Biochemist: This site on chorismate mutase from Thermotogae mixes glutamates and a lysine with amides and hydrophobic side chains. How does a nanobody satisfy such varied chemistry at once?

The target sequence: MIAIRGATSVDKNEKEEIMKKSIELFEQIQKQNYINSITSIIVSVTKDITAYNPATAIRYEENLINTPLMCVQEAEMDNSPKGIIRVLIHCDSATQKHVYLHRAKELRPDLEDFNV

The starting nanobody: QVQLQESGGGLVQAGGSLRLSCAASGGPFNPKLMGWFRQAPGKEREFVAASNWVDDKTYYADSVRGRFTISRDNAKNTVYLEMNSLKPEDTAVYYCAANLLGTRRYYDEDRYKFWGQGTQVTVSS

In silico complex, binder last:
Amino acid sequence: MIAIRGATSVDKNEKEEIMKKSIELFEQIQKQNYINSITSIIVSVTKDITAYNPATAIRYEENLINTPLMCVQEAEMDNSPKGIIRVLIHCDSATQKHVYLHRAKELRPDLEDFNV
Amino acid sequence: QVQLQESGGGLVQAGGSLRLSCAASGGPFNPKLMGWFRQAPGKEREFVAASNWVDDKTYYADSVRGRFTISRDNAKNTVYLEMNSLKPEDTAVYYCAANLLGTRRYYDEDRYKFWGQGTQVTVSS
């Protein structure tokens, strides 16, 4: 059992934008990893994301009907970035590449890449 | 290390039939998505058919619908492609592909993490 982290950003609090960015994030995690099975997924959103549930987008597009999946609101701290969607995936995987997209890349600039 | 291996390709006359098989070897393997892609000379690889264990559905490209049937043997982790009413346009290298997770984007080759080496199917006039 390992965990894979990811994050992305939305430019607007709108269903289509949230859905597109959530699906993109999960697709990139799958593309960059050899995931054998998923035990659970925790999704967090910043408080300004209210128009659509990213967990619903991920469940429908990736056909995760039987996978436990929960969406929570991220704790608000001083200077917290806006429009951030994060995921934490508990899984069986041959790889553990964390994926940060768009403005979320600024959260972990140190992950750019140590390949091998 | 899991490997996929296709078999059953060959030369057949138009109107004929072939059955392709794809077997996994090299370790435990429980994919939720398996499919077939094909590539004709000078063309991009294209989706042919897929079987998705998560929704229990099979999917086909429009060009083969009604002529090709994908089926599976879960006990052997083997998938088959039964090709009937073959046309010269079906001439291609056929690849078996698999992914351990299901996806609604079964037609997108980037979703498939495991690939076979390919088997040639040639349909003569």

Structural biologist: Everything I say about structures and binding comes from computed predictions, with nothing measured. Numbering is sequential along each chain rather than by an antibody scheme. The starting design has no reliable docked position, and each round is compared with the best design so far, the incumbent.

Biochemist: Round one changes the nanobody's D to E at position 55, in CDR2, and F to N at position 114, in CDR3. What happens?

Structural biologist: The pair is computed to be unfavorable. It lengthens an acid and swaps an aromatic ring for an amide, but neither design docks convincingly, so contacts offer no explanation.

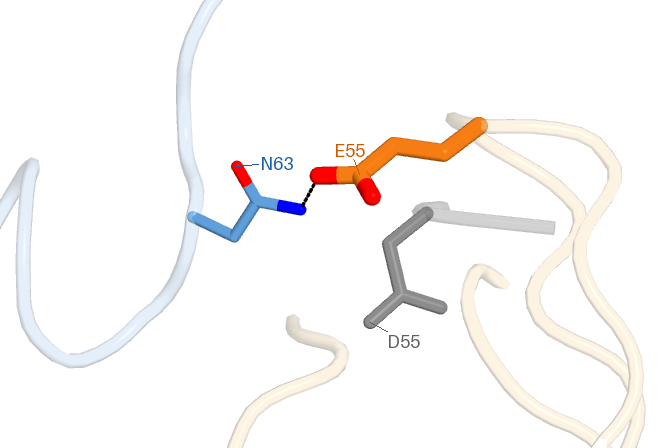
D to E at position 55 with target N63; close-ups show old side chains in gray, new ones in orange and target residues in blue. Throughout, dashed lines are the polar contacts of just the one model drawn; the discussion ignores those that don't recur across predictions.

Biochemist: What about D to E at position 55 with R to N at position 105, in CDR3?

Structural biologist: That is predicted to diminish binding. CDR3 gives up a positive charge, and the placement stays uncertain.

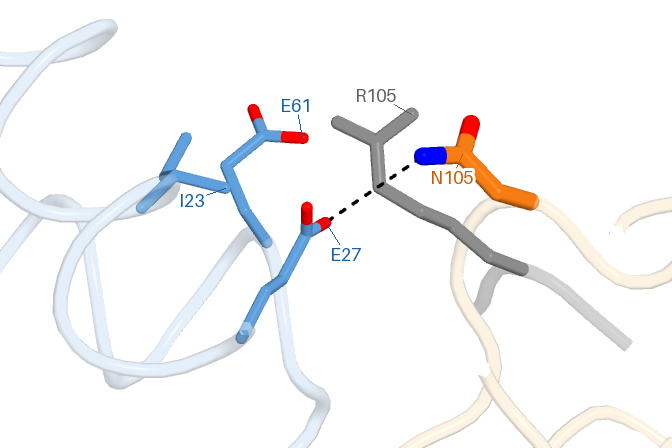
R to N at position 105, with target I23, E27 and E61.

Biochemist: And R to N at position 105 with F to N at position 114?

Structural biologist: The combination is predicted to be deleterious. With both amides there is still no trustworthy interface to interpret.

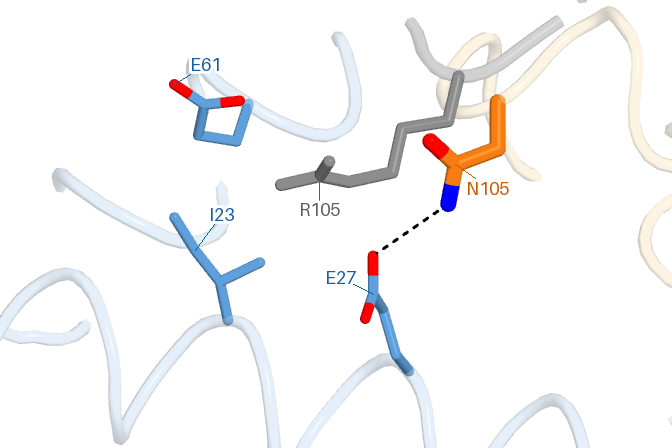
R to N at position 105, shown with target I23, E27 and E61.

Biochemist: Round four makes L to F at position 101 and R to F at position 104, both in CDR3.

Structural biologist: These are computed to be unfavorable. The rings add hydrophobic surface without producing a settled complex, so the starting design remains the incumbent.

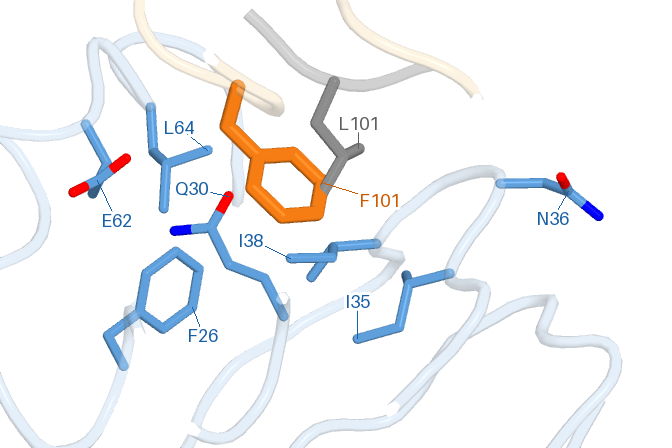
L to F at position 101, with target F26, Q30, I35, N36, I38, E62 and L64.

Biochemist: How about F to T at position 29, in CDR1, with F to N at position 114?

Structural biologist: This is predicted to boost binding, and becomes the incumbent. A credible pose appears: T29 hydrogen-bonds to the backbone of target N36, while N114 packs against target Y34 and hydrogen-bonds to it. Phenylalanine side chains cannot form such bonds. N114 does not help in its earlier pairings, so T29 may be the key, but it is never tried alone.

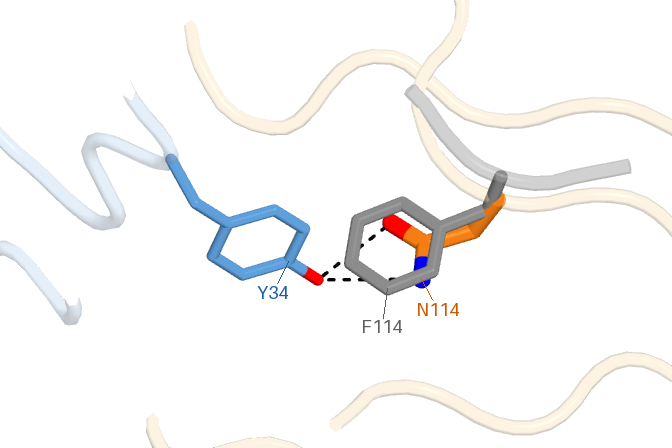
F to N at position 114, with target Y34.

Biochemist: Round six applies D to E at position 55 and R to N at position 105 to that design.

Structural biologist: Here they are predicted to be strongly beneficial, and both carry forward. D55 only grazes target N63, whereas the longer E55 packs against it. Position 105 trades a salt bridge with target E27 for a hydrogen bond. Elsewhere, the nanobody's R104 gains a backbone-to-backbone hydrogen bond with target E61, D108 forms a salt bridge with target K31, and D110 packs on that lysine. The same pair loses in round two, so its value seems to depend on having T29 and N114 in place.

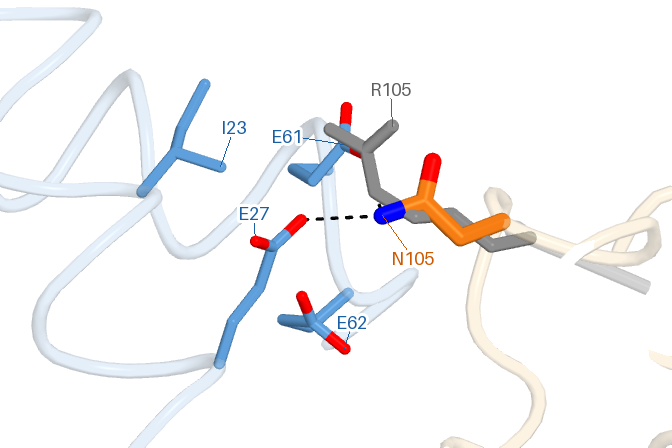
R to N at position 105, with target I23, E27, E61 and E62.

Biochemist: What of N to Y at position 105 and D to E at position 110, in CDR3?

Structural biologist: Together they are computed to be favorable, giving a new incumbent. Y105 gives up the bond to target E27, hydrogen-bonds to target E61 and packs on both E61 and E62, a good use of a broad ring bearing a hydroxyl. E110 keeps the packing on target K31 and adds a salt bridge, plausibly through its longer reach.

There are costs. The nanobody's R104 loses its backbone bond to target E61 and its packing on target N63, and K113 loses a bond to the backbone of target Q30. Like charges also approach: D108 nears target E27, and R111 nears target K31.

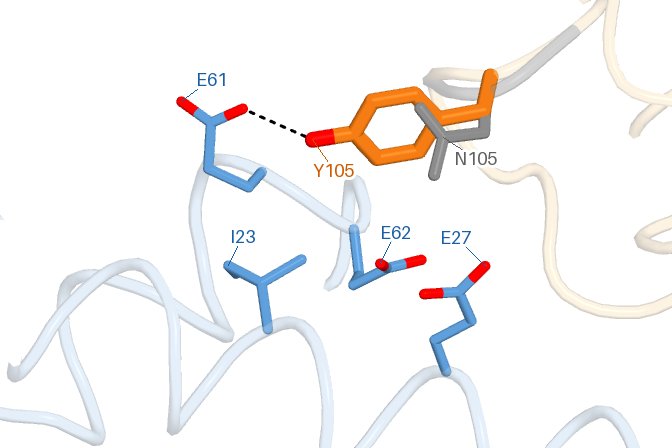
N to Y at position 105, with target I23, E27, E61 and E62.

Biochemist: Round eight is W to E at position 53, in CDR2, and N to F at position 114.

Structural biologist: Binding is predicted to diminish sharply. Position 53 has no persistent target contact either way. F114 still packs on target Y34 but cannot hydrogen-bond to it. The nanobody's L101 and K113 gain contacts with target Q30, yet T29, T103 and R111 lose their hydrogen bonds to target N36, E62 and Q30, respectively. Packing alone may be insufficient at 114, though removing the tryptophan could also disturb the loops.

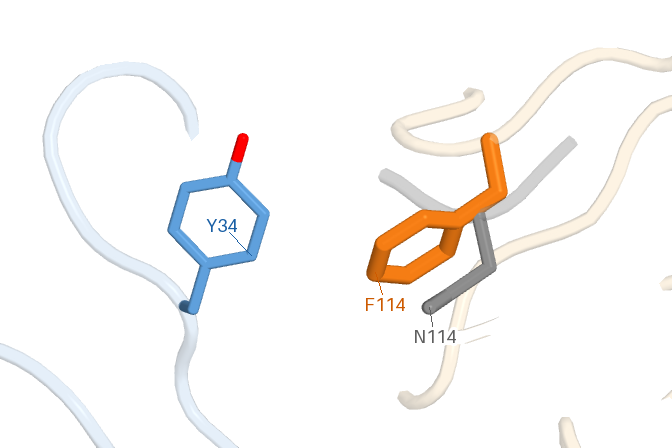
N to F at position 114, with target Y34.

Biochemist: And L to V at position 100 with K to R at position 113, both in CDR3?

Structural biologist: They are predicted to be highly deleterious, and the pose becomes unreliable. In the incumbent, L100 packs on target Y34 and N36, while K113 rests on target Y34 and hydrogen-bonds to the backbone of target K31 and N33. Valine may be too short, or arginine's broad head may fit those carbonyls poorly.

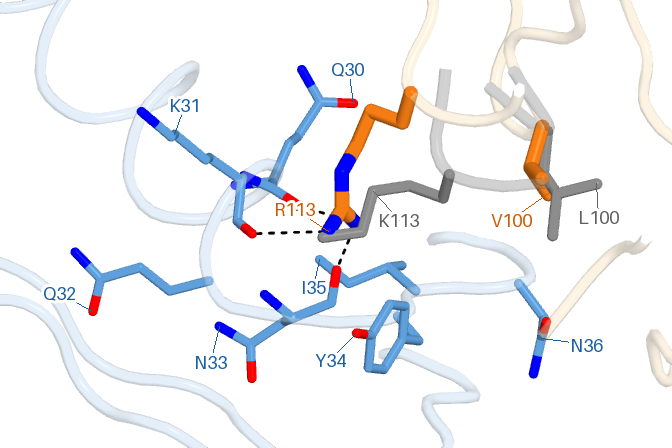
K to R at position 113 and L to V at position 100, with target Q30 through N36.

Biochemist: Round ten makes T to F at position 29 and Y to R at position 105.

Structural biologist: That is computed to be very unfavorable. T29's bond to target N36 and Y105's contacts with target E61 and E62 give way to an uncertain placement. Arginine at 105 is compatible with docking in round five, which casts suspicion on F29 without isolating it.

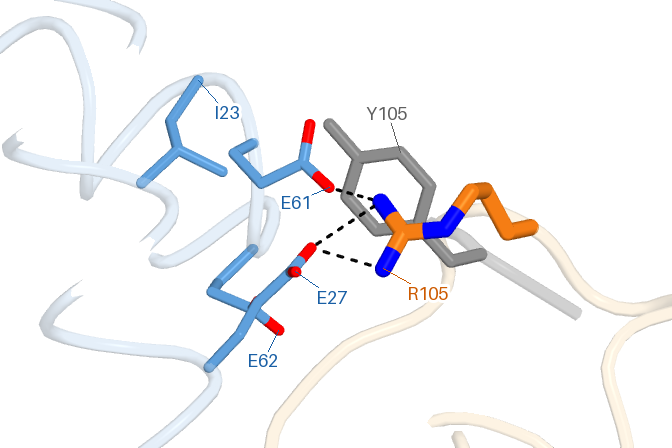
Y to R at position 105, with target I23, E27, E61 and E62.

Biochemist: What about N to F at position 52, in CDR2, and T to S at position 103, in CDR3?

Structural biologist: These are predicted to diminish binding greatly, leaving no dependable pose. N52 only brushes target N63, and T103 hydrogen-bonds to target E62. Serine keeps the hydroxyl, so the missing methyl or the bulk of F52 may be responsible.

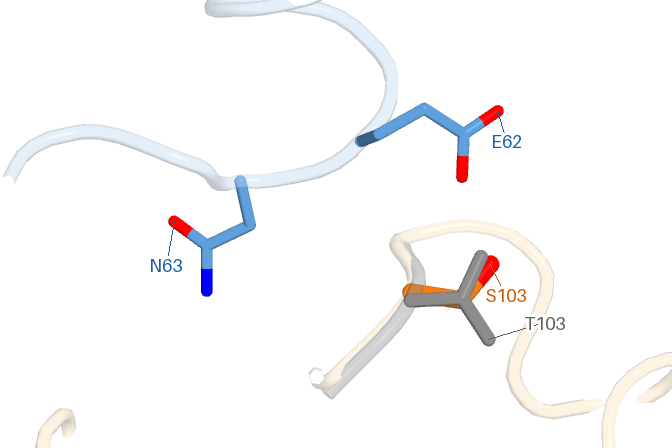
T to S at position 103, with target E62 and N63.

Biochemist: And N to S at position 99, in CDR3, with Y to V at position 105?

Structural biologist: The result is computed to be markedly unfavorable, with no convincing docking. Valine lacks the ring and hydroxyl that Y105 presents to target E61 and E62. N99 scarcely reaches target Q30, but might help shape the loop.

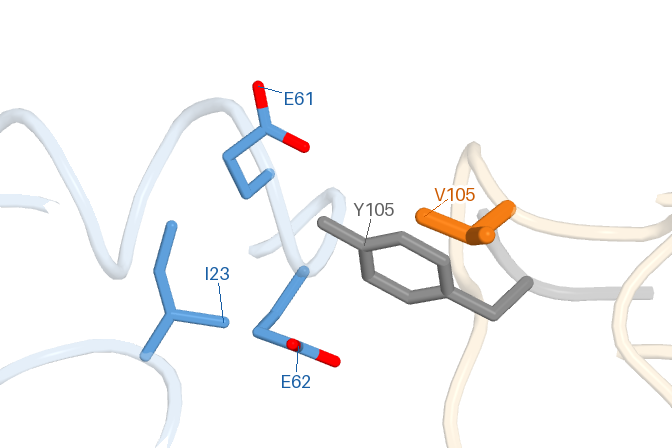
Y to V at position 105, with target I23, E61 and E62.

Biochemist: Round thirteen is V to I at position 54, in CDR2, and L to I at position 101.

Structural biologist: The pair is predicted to be strongly deleterious. V54 packs on target N63, whereas I54 merely skims target N66. Position 101 shifts from target I35, S37 and I38 to target F26, Q30 and I35. K113 gains a bond to the backbone of target Q30, but E55 and the G102 backbone lose their bonds to target N63, and T103 its bond to target E62. Shape seems to matter here as well as hydrophobicity.

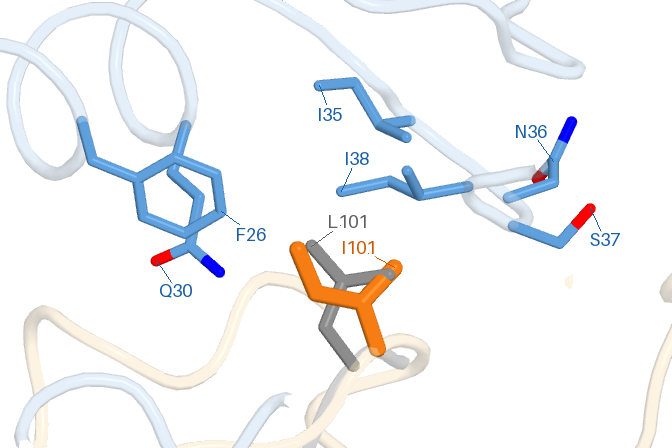
L to I at position 101, with target F26, Q30, I35, N36, S37 and I38.

Biochemist: How about T to M at position 103 and R to Q at position 104?

Structural biologist: A steep drop in binding is predicted, and no firm pose survives. Methionine lacks the hydroxyl T103 offers target E62. R104 hydrogen-bonds to the backbone of target Y60 and packs on target E61; the shorter, neutral glutamine may suit that acidic stretch less well.

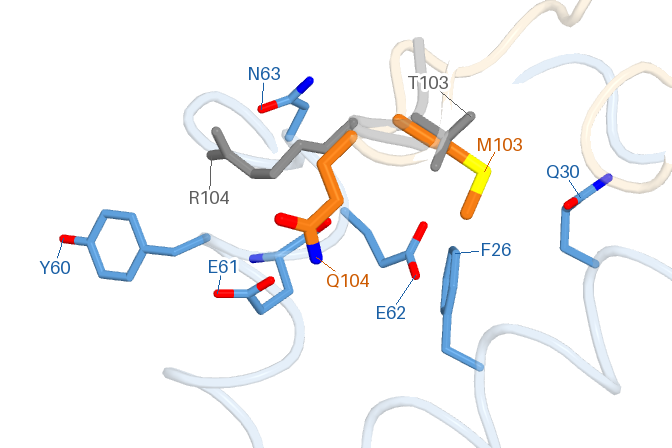
T to M at position 103 and R to Q at position 104, laid onto the incumbent's pose, with target F26, Q30 and Y60 through N63.

Biochemist: And N to F at position 99 with D to F at position 108, in CDR3?

Structural biologist: They are computed to be highly unfavorable, and the docking becomes doubtful. Replacing D108 removes a like charge near target E27, but also the salt bridge to target K31. A ring at 99, where asparagine only brushes target Q30, could crowd the loop too.

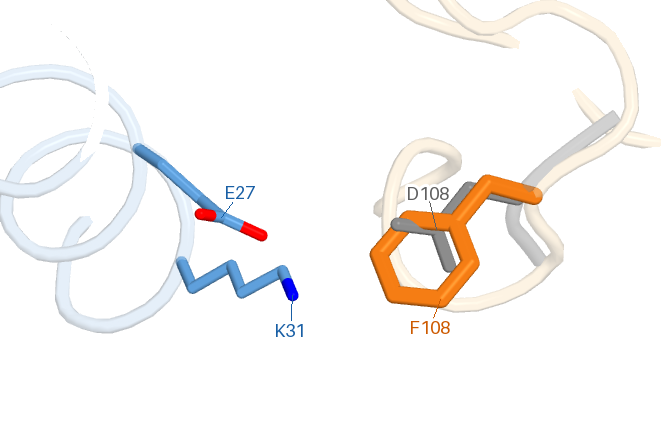
D to F at position 108, laid onto the incumbent's pose, with target E27 and K31.

Biochemist: Round sixteen makes T to K at position 103 and E to Q at position 110.

Structural biologist: This is predicted to diminish binding severely, with no credible placement. T103 hydrogen-bonds to target E62, and lysine may be too long for that spot despite its complementary charge. Glutamine cannot reproduce E110's salt bridge to target K31. Every replacement of T103 loses, though always alongside another substitution.

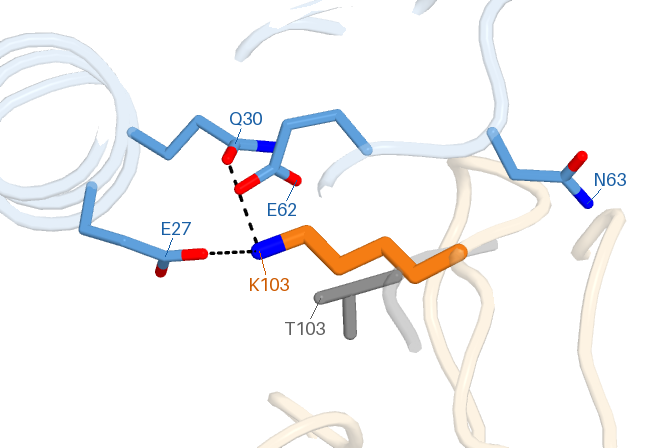
T to K at position 103, with target E27, Q30, E62 and N63.

Biochemist: Which design comes out best overall?

Structural biologist: The one from round seven, carrying T29, E55, Y105, E110 and N114. It is predicted to bind far better than the start, with moderate confidence in its interface.

Its sequence: QVQLQESGGGLVQAGGSLRLSCAASGGPTNPKLMGWFRQAPGKEREFVAASNWVEDKTYYADSVRGRFTISRDNAKNTVYLEMNSLKPEDTAVYYCAANLLGTRYYYDEERYKNWGQGTQVTVSS

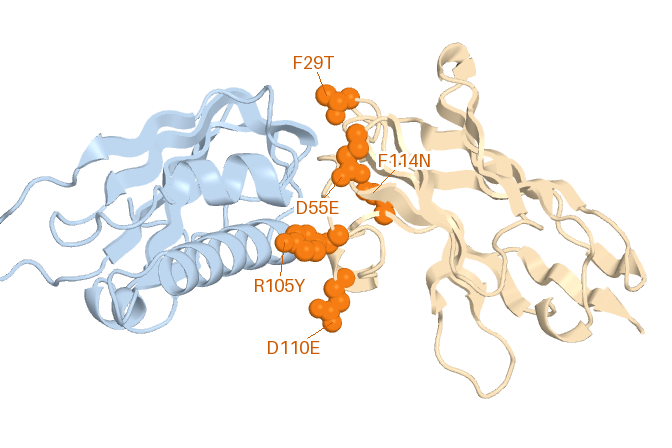
The final complex, with the target pale blue, the nanobody pale orange and side chains that differ from the start as orange spheres.

Biochemist: So what does this target want from a binder?

Structural biologist: The predictions favor small polar side chains at nanobody positions 29 and 114, hydrogen-bonding to target N36 and Y34. They favor leucines at 100 and 101 against the target's Y34 to I38 stretch, and lysine at 113 for nearby backbone carbonyls. Target K31 suits acids at 108 and 110. The target's Y60 to N63 stretch suits threonine at 103, arginine at 104 and tyrosine at 105, with V54, E55 and the G102 backbone meeting N63.

They disfavor phenylalanine at 29 or 114, removing the acids facing target K31, and even conservative swaps among the packing residues. Because substitutions come in pairs, these preferences are firmer for the combinations than for any single position.